Remodelling an antibody Fv against a heavy-metal-associated domain

The target was a heavy-metal-associated domain-containing protein from a Chloroflexota bacterium, and the sequence used may represent just one domain of it.

Target sequence: MATEITLEVPAVHCDSCVKTITRTLQALPTVVIADADPLTKLVRLEFEESAVSIGDIREALDEVGFSAED

The site centred on a largely acidic helix running from Ile54 to Glu63, together with the loops on either side and the end of a neighbouring helix at Gln26 and Ala27. The binder was an antibody Fv.

Starting Fv: VH: QVHLEESGGGLVKPGGSLRLSCVASGFPFDDYKMSWIRQAPGKGLEWLSYINAAGNSISNADSMKGRFTISRDNARSSLYLQVHSLRVEDTAVYYCARPRLIPLRGGKPTTHWGQGTLVTVSS VL: QSALTQPPSASGTPGQRVTISCSGSSSIFRDSRIHWYQQLPGTAPKLLIYSDNNRPSGVPDRFSGSRSGTSASLAISGLRSEDEADYYCAARDSRRRLYVFGTGTKVTVL

Here is the predicted structure of the unmutated complex.
Amino acid sequence: MATEITLEVPAVHCDSCVKTITRTLQALPTVVIADADPLTKLVRLEFEESAVSIGDIREALDEVGFSAED
Amino acid sequence: QVHLEESGGGLVKPGGSLRLSCVASGFPFDDYKMSWIRQAPGKGLEWLSYINAAGNSISNADSMKGRFTISRDNARSSLYLQVHSLRVEDTAVYYCARPRLIPLRGGKPTTHWGQGTLVTVSS
Amino acid sequence: QSALTQPPSASGTPGQRVTISCSGSSSIFRDSRIHWYQQLPGTAPKLLIYSDNNRPSGVPDRFSGSRSGTSASLAISGLRSEDEADYYCAARDSRRRLYVFGTGTKVTVL
């Protein structure tokens, strides 16, 4: 059963940013991007909490310069 | 054959400065975040600083704020720690690390540590 | 002081099982998996367990990790003299965007 969350990523502003975020997050176990919108800065995603933590997701975003707000 | 080689340690007097360097090889350095960790003699590990792959996002431990500056040069596959206003309690082995602990799909964690460089702060 | 607290020492005789606890705040345990490092005397730390209970390649299956609530545990079964080392848990502090280490446990083989 997947967990769904929405993260605010202020640095996203274009389709290239969305592609980077999607590639980065979908490299993590079980993570799938449901929606990412460069206008609203919101990234909605699903993951299995048994395989990956929200901290892992935030860390991956930090690594590529697209940190999510708390 | 991931390799991280620290250098720039040595004996320095209180109030002095050093620049620690870490040269990376065997991996695409500009794809990875990097960290500095230290360990005072007989003490535990202390995570000091983190810099993202591009070099534009940095996190420092509170105890290091204002005296330590992390930076990287992706063209030279190098990580740096500039340390100022050194105190005796800064005496430690300083480790360079590629700290990626989260595994990618089908992959293994890619964390790797250098062997460290010793900084001794003594009058 | 440290966000992750471990007992300062643990001991056993060869063949015994030794466990090491790692306690922390609810926020750290909510947001992060717990990782474990082994540091043999005079060497850099080595990743021993990642993401609570996974062993990297080359780590014997007598090492295992678990977590419950705001506590994690490293277990060493079939204790051997080469297991004499310092052991550290680690977790990500999301607010600081930085990892923190536990206080460390020295394991002595009697």

All structures and all shifts in binding described here came from computation, with nothing measured at the bench. Numbering is sequential along each chain and follows no antibody scheme. Binder residues carry a VH or VL label, and unlabelled residues belong to the target.

In the starting model, VH Lys33 and VH Arg100 formed salt bridges with Glu59 and Glu63 respectively, and VL Arg92 formed one with Asp62. CDR-H3 reached across to the region around Ala27, while CDR-L1 lay at the beginning of the acidic helix. Each round was built on, and compared with, the best design so far, called the incumbent.

Round 1. The replacements were VH Y32W + VL R97M. VH Tyr32, in CDR-H1, only grazed Glu63, and VL Arg97, in CDR-L3, lay lightly against Asp62 and Ser67. The variant was predicted to underperform the incumbent. It gave no reliable model of the complex, so its contacts could not be read. Losing a positive charge beside an acidic surface may have mattered, as may the bulk of tryptophan.

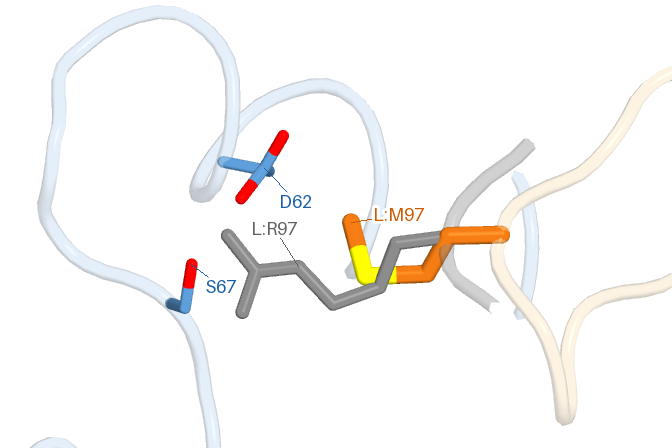
VL R97M is shown near target Asp62 and Ser67, with the old side chain gray, the new one orange and target residues blue. Each close-up shows one of several predicted models, with close polar atoms joined by dashes; only those that persist from model to model count as bonds in the text.

Round 2. VH N52R + VL R97N changed a CDR-H2 asparagine that packed against Glu63, along with the same peripheral arginine. This variant showed reduced binding in the prediction and could not be placed on the target with confidence. The net charge was unchanged, which suggested that where a charge sat, or whether its side chain fitted, mattered more than the total.

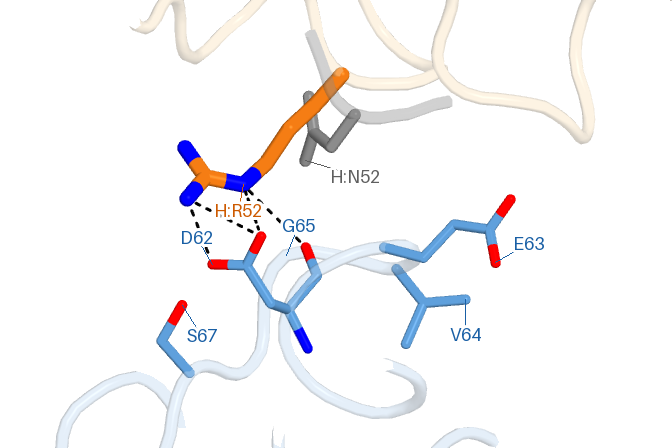
VH N52R is shown with target Asp62, Glu63, Val64, Gly65 and Ser67.

Round 3. VL S94Q + VL R97Y altered two CDR-L3 positions on the fringe of the interface, where VL Ser94 brushed Gly55 and Arg58 and VL Arg97 brushed Asp62 and Ser67. In a word, the predicted result was worse. No trustworthy pose emerged. Glutamine might have crowded the helix, and tyrosine could not supply the charge of arginine, but the two effects were inseparable.

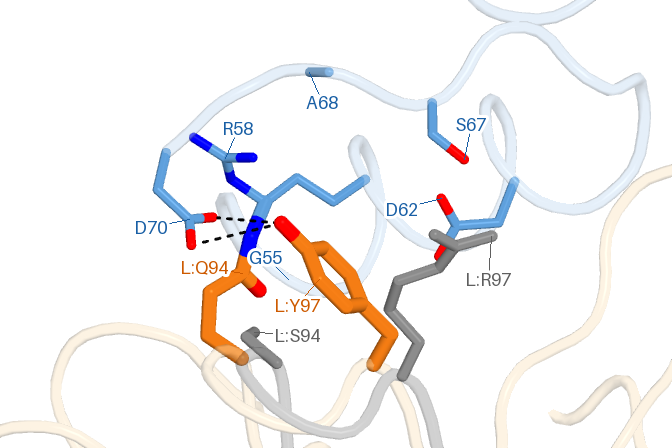
VL R97Y and VL S94Q are shown with target Gly55, Arg58, Asp62, Ser67, Ala68 and Asp70.

Round 4. Next came VH Y50L + VL R92S. VH Tyr50 had no persistent contact with the target, whereas VL Arg92 lay along Arg58 and Glu59 and paired with Asp62. Engineered into the incumbent, the pair loosened predicted binding and left the docking uncertain. Serine was probably too short to cover the helix or reach Asp62, although the loss of the VH ring could also have contributed.

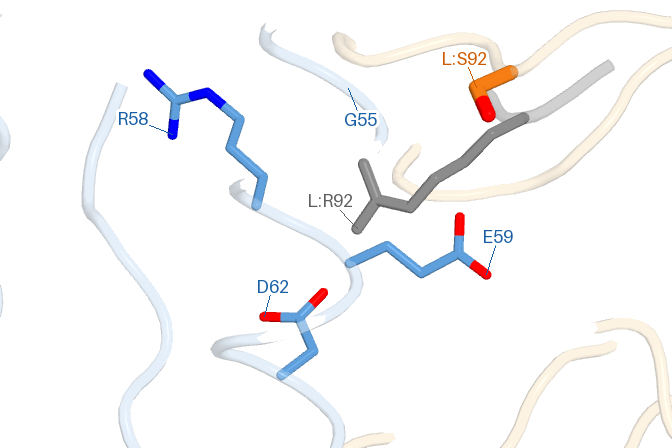
VL R92S is shown with target Gly55, Arg58, Glu59 and Asp62.

Round 5. In VL R97H + VL Y99G, the lightly engaged arginine was exchanged together with a tyrosine that packed on Glu59 and hydrogen-bonded to it. The variant was computed to fall short of the incumbent, again without a dependable pose. Histidine is mostly uncharged at neutral pH, and glycine removes the ring and makes the backbone more flexible, so either could have undermined CDR-L3.

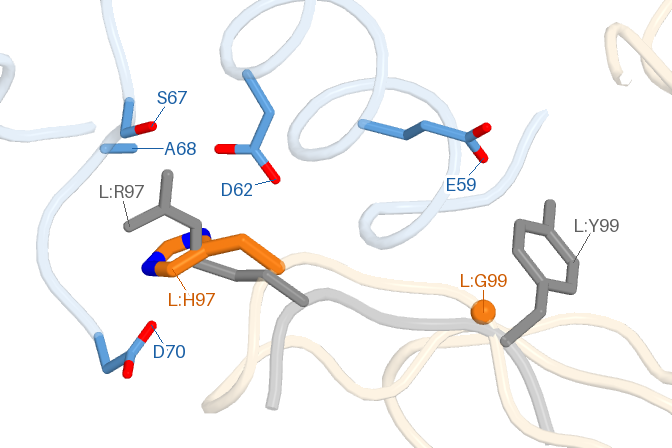
VL R97H and VL Y99G are shown with target Glu59, Asp62, Ser67, Ala68 and Asp70.

Round 6. VH N56S + VL Y99F combined a change at a CDR-H2 position that made no regular contact with removal of the tyrosine hydroxyl that bonded to Glu59. Predicted binding was essentially unchanged, and the incumbent stayed. Neither new residue held a steady contact, and VL Arg33 no longer packed on Ser53. The hydrogen bond from VL Tyr99 therefore looked dispensable, at least with an aromatic ring still in place.

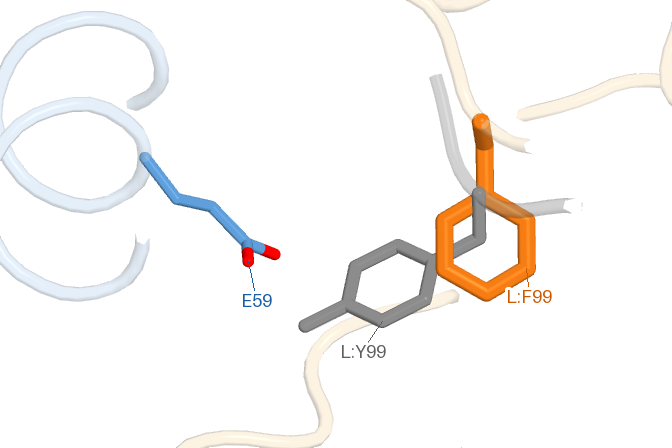
VL Y99F is shown with target Glu59.

Round 7. VH D31H + VH Y32T replaced adjacent CDR-H1 residues, both of which only skimmed Glu63. The computed verdict was neutral, so neither was kept. The new side chains were just as marginal as the old ones. Even removing a negative charge near Glu63 brought no evident benefit, probably because this stretch was too loosely engaged.

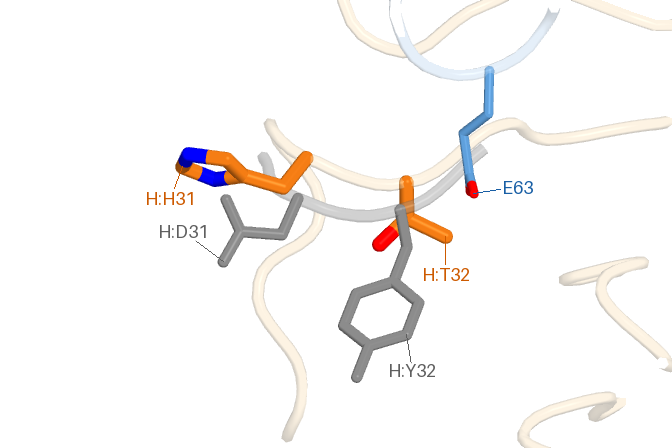
VH D31H and VH Y32T are shown with target Glu63.

Round 8. The replacements were VL D31R + VL R97S. VL Asp31 packed on Ile54 and made backbone-mediated hydrogen bonds with Ser53 and Gly55, while VL Arg97 sat at the margin by Asp62. Together they weakened modelled binding, and no convincing complex formed. Aspartate suits the partial positive charge at the start of a helix and arginine does not, but the missing VL Arg97 was an equally plausible cause.

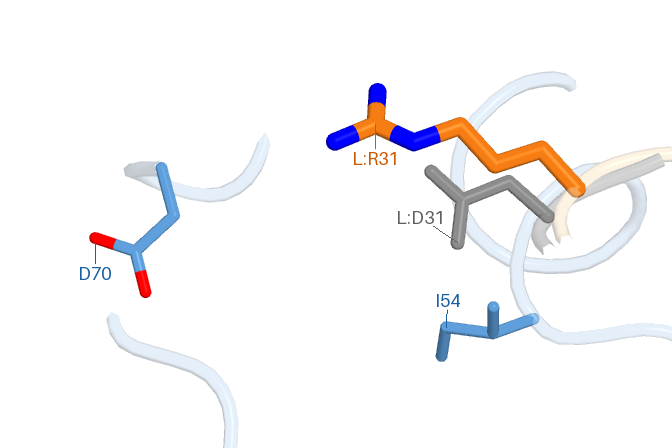
VL D31R is shown with target Ile54 and Asp70.

Round 9. VH D31N + VL R97T paired a conservative change at the edge of Glu63 with another replacement of the arginine near Asp62 and Ser67. The variant was predicted to do less well than the incumbent and had no well-defined pose. Since VH position 31 had accepted histidine, suspicion fell on the VL change. Every variant lacking VL Arg97 had lost ground, suggesting that it mattered more than its faint contacts implied, though it was never replaced alone.

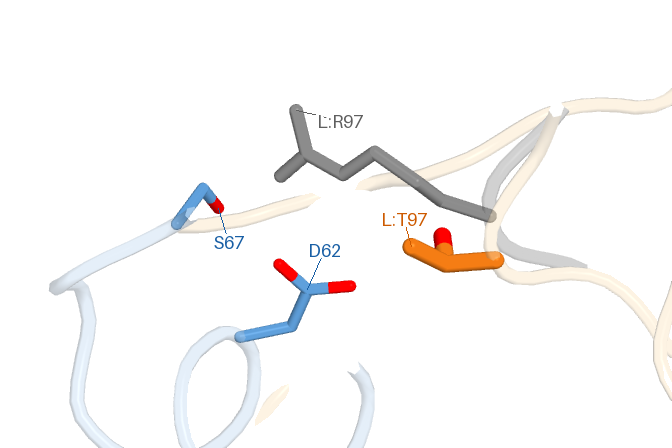
VL R97T is shown with target Asp62 and Ser67.

Round 10. In VH K33M + VH L104I, the lysine had a salt bridge to Glu59, packing against Glu63 and a backbone-mediated hydrogen bond with that residue, while the CDR-H3 leucine rested on Ala27. The variant showed greatly improved predicted binding and became the incumbent. VH Met33 gave up the salt bridge, kept the backbone bond and packed on both Asp62 and Glu63, while VH Ile104 stayed on Ala27. Nearby, VH Tyr50 gained a hydrogen bond to Asp62, VH Arg100 packed on Ala60 and VL Ser94 packed on Arg58. Methionine may have lain against the aliphatic parts of the acidic side chains without the cost of burying a charge, but the isoleucine could have shared the credit.

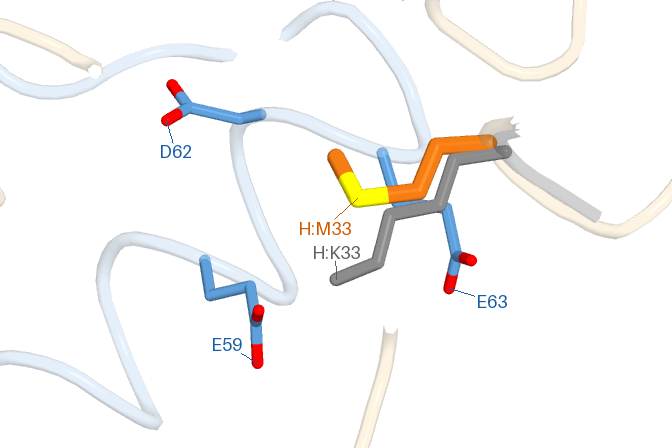
VH K33M is shown with target Glu59, Asp62 and Glu63.

Round 11. VH G107K + VL S32N changed a CDR-H3 glycine with no lasting target contact and a CDR-L1 serine that grazed Ser53 and Gly55. The prediction came out better, and both were carried forward. Neither new residue engaged the target any more than its predecessor. Elsewhere, VH Ile102 extended its packing to Glu59 and Ala60 and VH Tyr50 packed on Asp62, while VH Arg100 left Ala60 and VL Asp31 lost its bond to Ser53. Direct contacts did not explain the gain; altered loop shape or added positive charge might have.

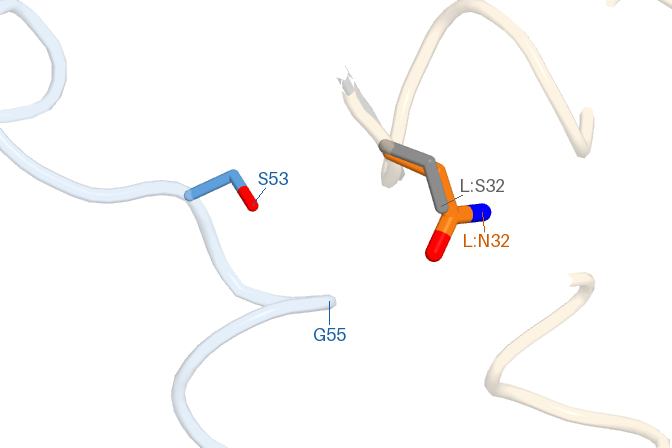
VL S32N is shown with target Ser53 and Gly55.

Round 12. The next pair was VH R105E + VL D31H. VH Arg105 hydrogen-bonded to the backbone of Gln26, Ala27 and Leu28 and packed along Ala27 to Pro29, while VL Asp31 contacted Ile54 and Gly55. Introduced into the incumbent, the pair loosened computed binding. VL His31 kept the aspartate's contacts, but VH Glu105 retained only packing on Pro29. VL Arg95 also lost a salt bridge to Asp70, along with an unfavourable approach to Arg58. The VH change seemed the likelier cause, because the free carbonyls at the end of a helix welcome arginine and repel glutamate.

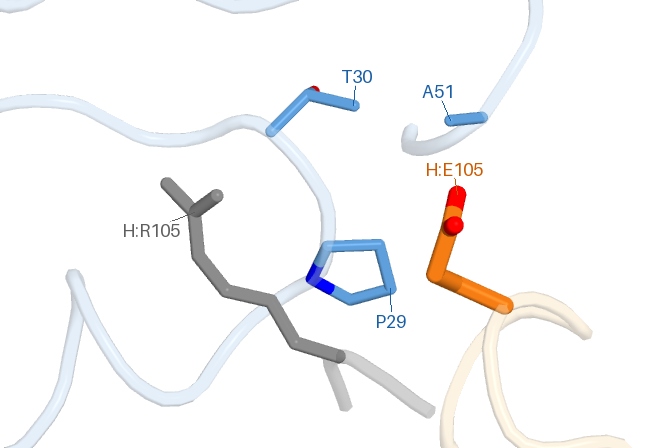
VH R105E is shown with target Pro29, Thr30 and Ala51, the old binder laid onto the new pose.

Round 13. VH Y32A + VL R92Y involved the tyrosine at the edge of Glu63 and the arginine that now packed on Glu59 and Asp62 while salt-bridging the latter. The variant was predicted to outperform the incumbent and took its place. VH Ala32 remained peripheral, while VL Tyr92 packed on Glu59 and hydrogen-bonded to Asp62. VH Arg100 settled onto Glu59 and Ala60 and VL Asp31 regained its bond to Ser53, although VH Tyr50 left Asp62 and VH Asn52 left Glu63. Tyrosine plausibly offered a firmer packing surface while still satisfying the carboxylate.

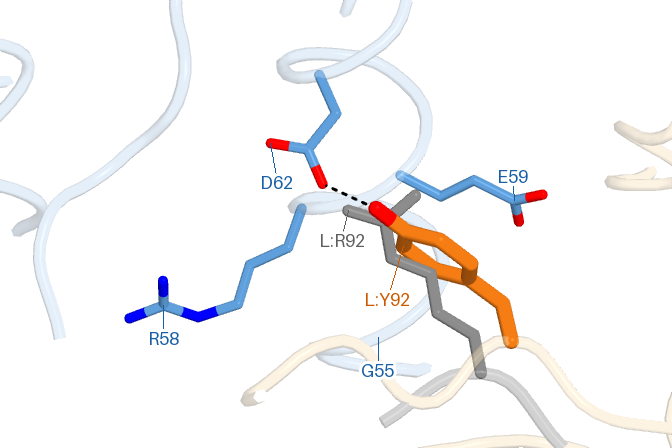
VL R92Y is shown with target Gly55, Arg58, Glu59 and Asp62.

Round 14. VH A32P + VL Y92I revisited the alanine beside Glu63 and the tyrosine spanning Glu59 and Asp62. Predicted binding was sharply reduced. VL Ile92 still packed on Glu59 but could not hydrogen-bond to Asp62, and VH Pro32 remained marginal. VH Tyr50 and VH Asn52 recovered their earlier contacts, but VH Ala53 lost a main-chain hydrogen bond with Glu63 and VH Arg100 lost its packing on Glu59 and Ala60. VL position 92 seemed to need reach and a polar tip, though proline may also have distorted the neighbouring VH backbone.

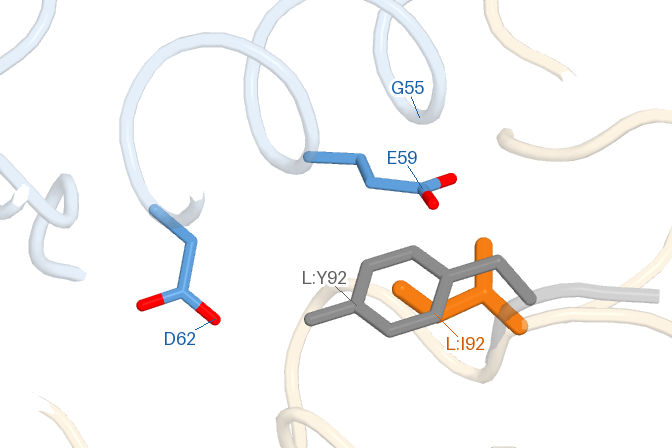
VL Y92I is shown with target Gly55, Glu59 and Asp62.

Round 15. VH M33Q + VH I102R replaced the methionine on Asp62 and Glu63 and the isoleucine lying across Leu28, Asp56, Glu59 and Ala60. The modelled outcome was worse. VH Gln33 packed and hydrogen-bonded at Glu63 but lost Asp62, while VH Arg102 kept the isoleucine's packing partners and added salt bridges to Glu59 and Glu63. Some peripheral packing was gained, but VH Arg100 withdrew from Glu59 and Ala60, and VL Asp31 from Ile54. The new ion pairs apparently could not repay the burial of polar groups, and the two arginines may have competed.

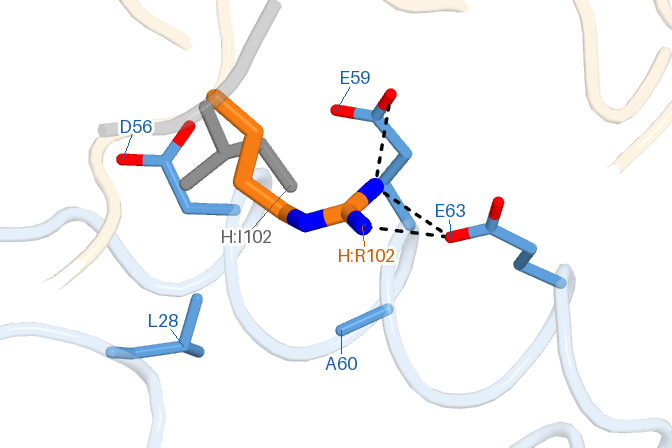
VH I102R is shown with target Leu28, Asp56, Glu59, Ala60 and Glu63.

Round 16. VH P28S + VH A32Y changed a proline with no steady target contact and restored the original tyrosine at the fringe of Glu63. Built into the incumbent, the pair preserved predicted binding and was not adopted. Both positions remained on the sidelines, and VH Asn52 packed on Glu63 again. Because the tyrosine returned without apparent cost, the gain in round 13 probably came from VL Tyr92.

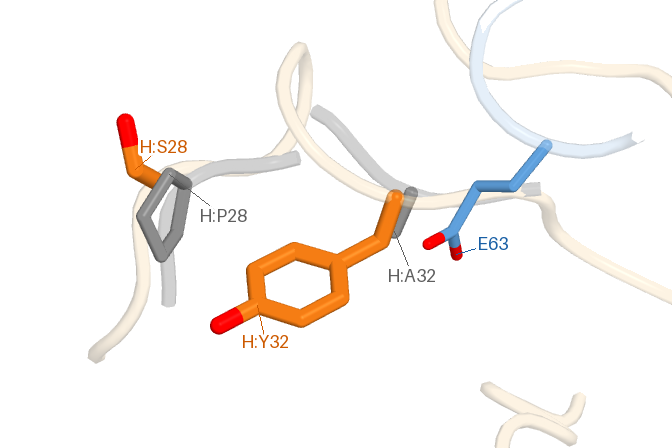
VH A32Y and VH P28S are shown with target Glu63.

Round 17. In VL S94L + VL R95S, the serine had packed on Gly55 and Arg58, and the arginine had only brushed Asp70. The variant was computed to trail the incumbent. VL Leu94 reached no new partners and VL Ser95 made no steady contact; VH Arg100 lost its packing on Glu59, while VH Asn52 gained packing on Glu63. The contacts gave no clear explanation, though extra bulk against the helix or the lost charge could have been responsible.

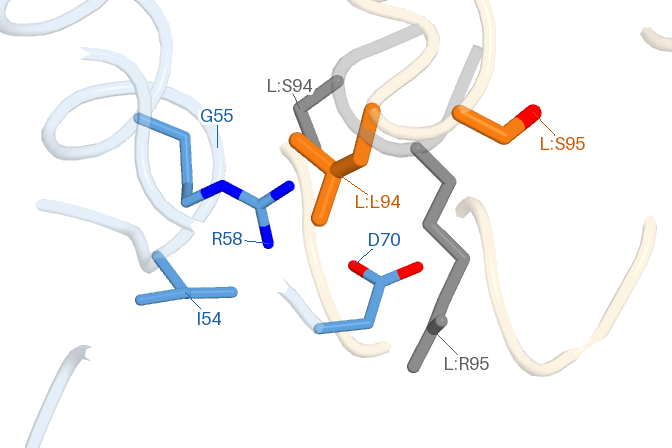
VL S94L and VL R95S are shown with target Ile54, Gly55, Arg58 and Asp70.

The best design was the one from round 13, carrying VH Y32A + K33M + L104I + G107K and VL S32N + R92Y. It was predicted to bind far better than the starting Fv, with a confidently modelled interface.

Final Fv: VH: QVHLEESGGGLVKPGGSLRLSCVASGFPFDDAMMSWIRQAPGKGLEWLSYINAAGNSISNADSMKGRFTISRDNARSSLYLQVHSLRVEDTAVYYCARPRLIPIRGKKPTTHWGQGTLVTVSS VL: QSALTQPPSASGTPGQRVTISCSGSSSIFRDNRIHWYQQLPGTAPKLLIYSDNNRPSGVPDRFSGSRSGTSASLAISGLRSEDEADYYCAAYDSRRRLYVFGTGTKVTVL

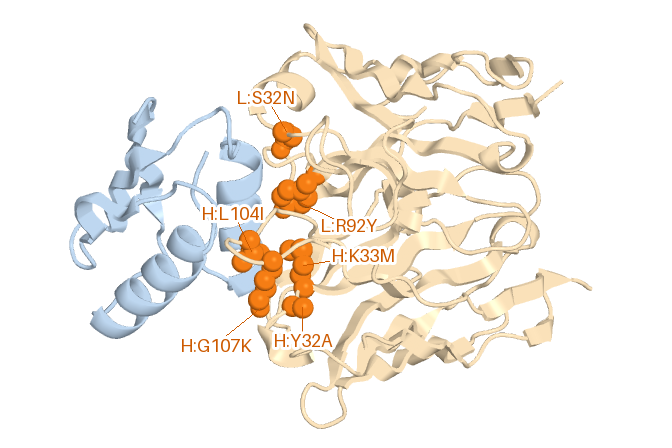
The whole final complex is shown with the target pale blue, the binder pale orange and the side chains that differ from the start as orange spheres.

The predictions favoured a binder that packed closely on the acidic helix and placed its charges selectively. They preferred nonpolar side chains at VH Met33, over Asp62 and Glu63, and VH Ile102, between Leu28 and the helix, with VH Ile104 resting on Ala27. At VL position 92 they favoured a ring with a hydrogen-bonding tip, covering Glu59 and reaching Asp62. Arginine suited VH position 100, paired with Glu63, and VH position 105, facing the backbone around Gln26 to Val31. It also suited VL position 97, which in the final model salt-bridged Asp62 and bonded to the Ala68 backbone. Backbone-mediated hydrogen bonds from VH Met33, VH Ala53 and VL Asp31 secured the two ends of the helix, while a small residue sufficed at VL position 94 and either tyrosine or phenylalanine at VL position 99.

With the caveat that replacements always came in pairs, the predictions argued against removing VL Arg97, putting an acid at VH position 105, using serine or isoleucine at VL position 92, or placing proline or tryptophan at the otherwise tolerant VH position 32. They also discouraged trading the nonpolar core for polar side chains simply to gain salt bridges with an acidic target.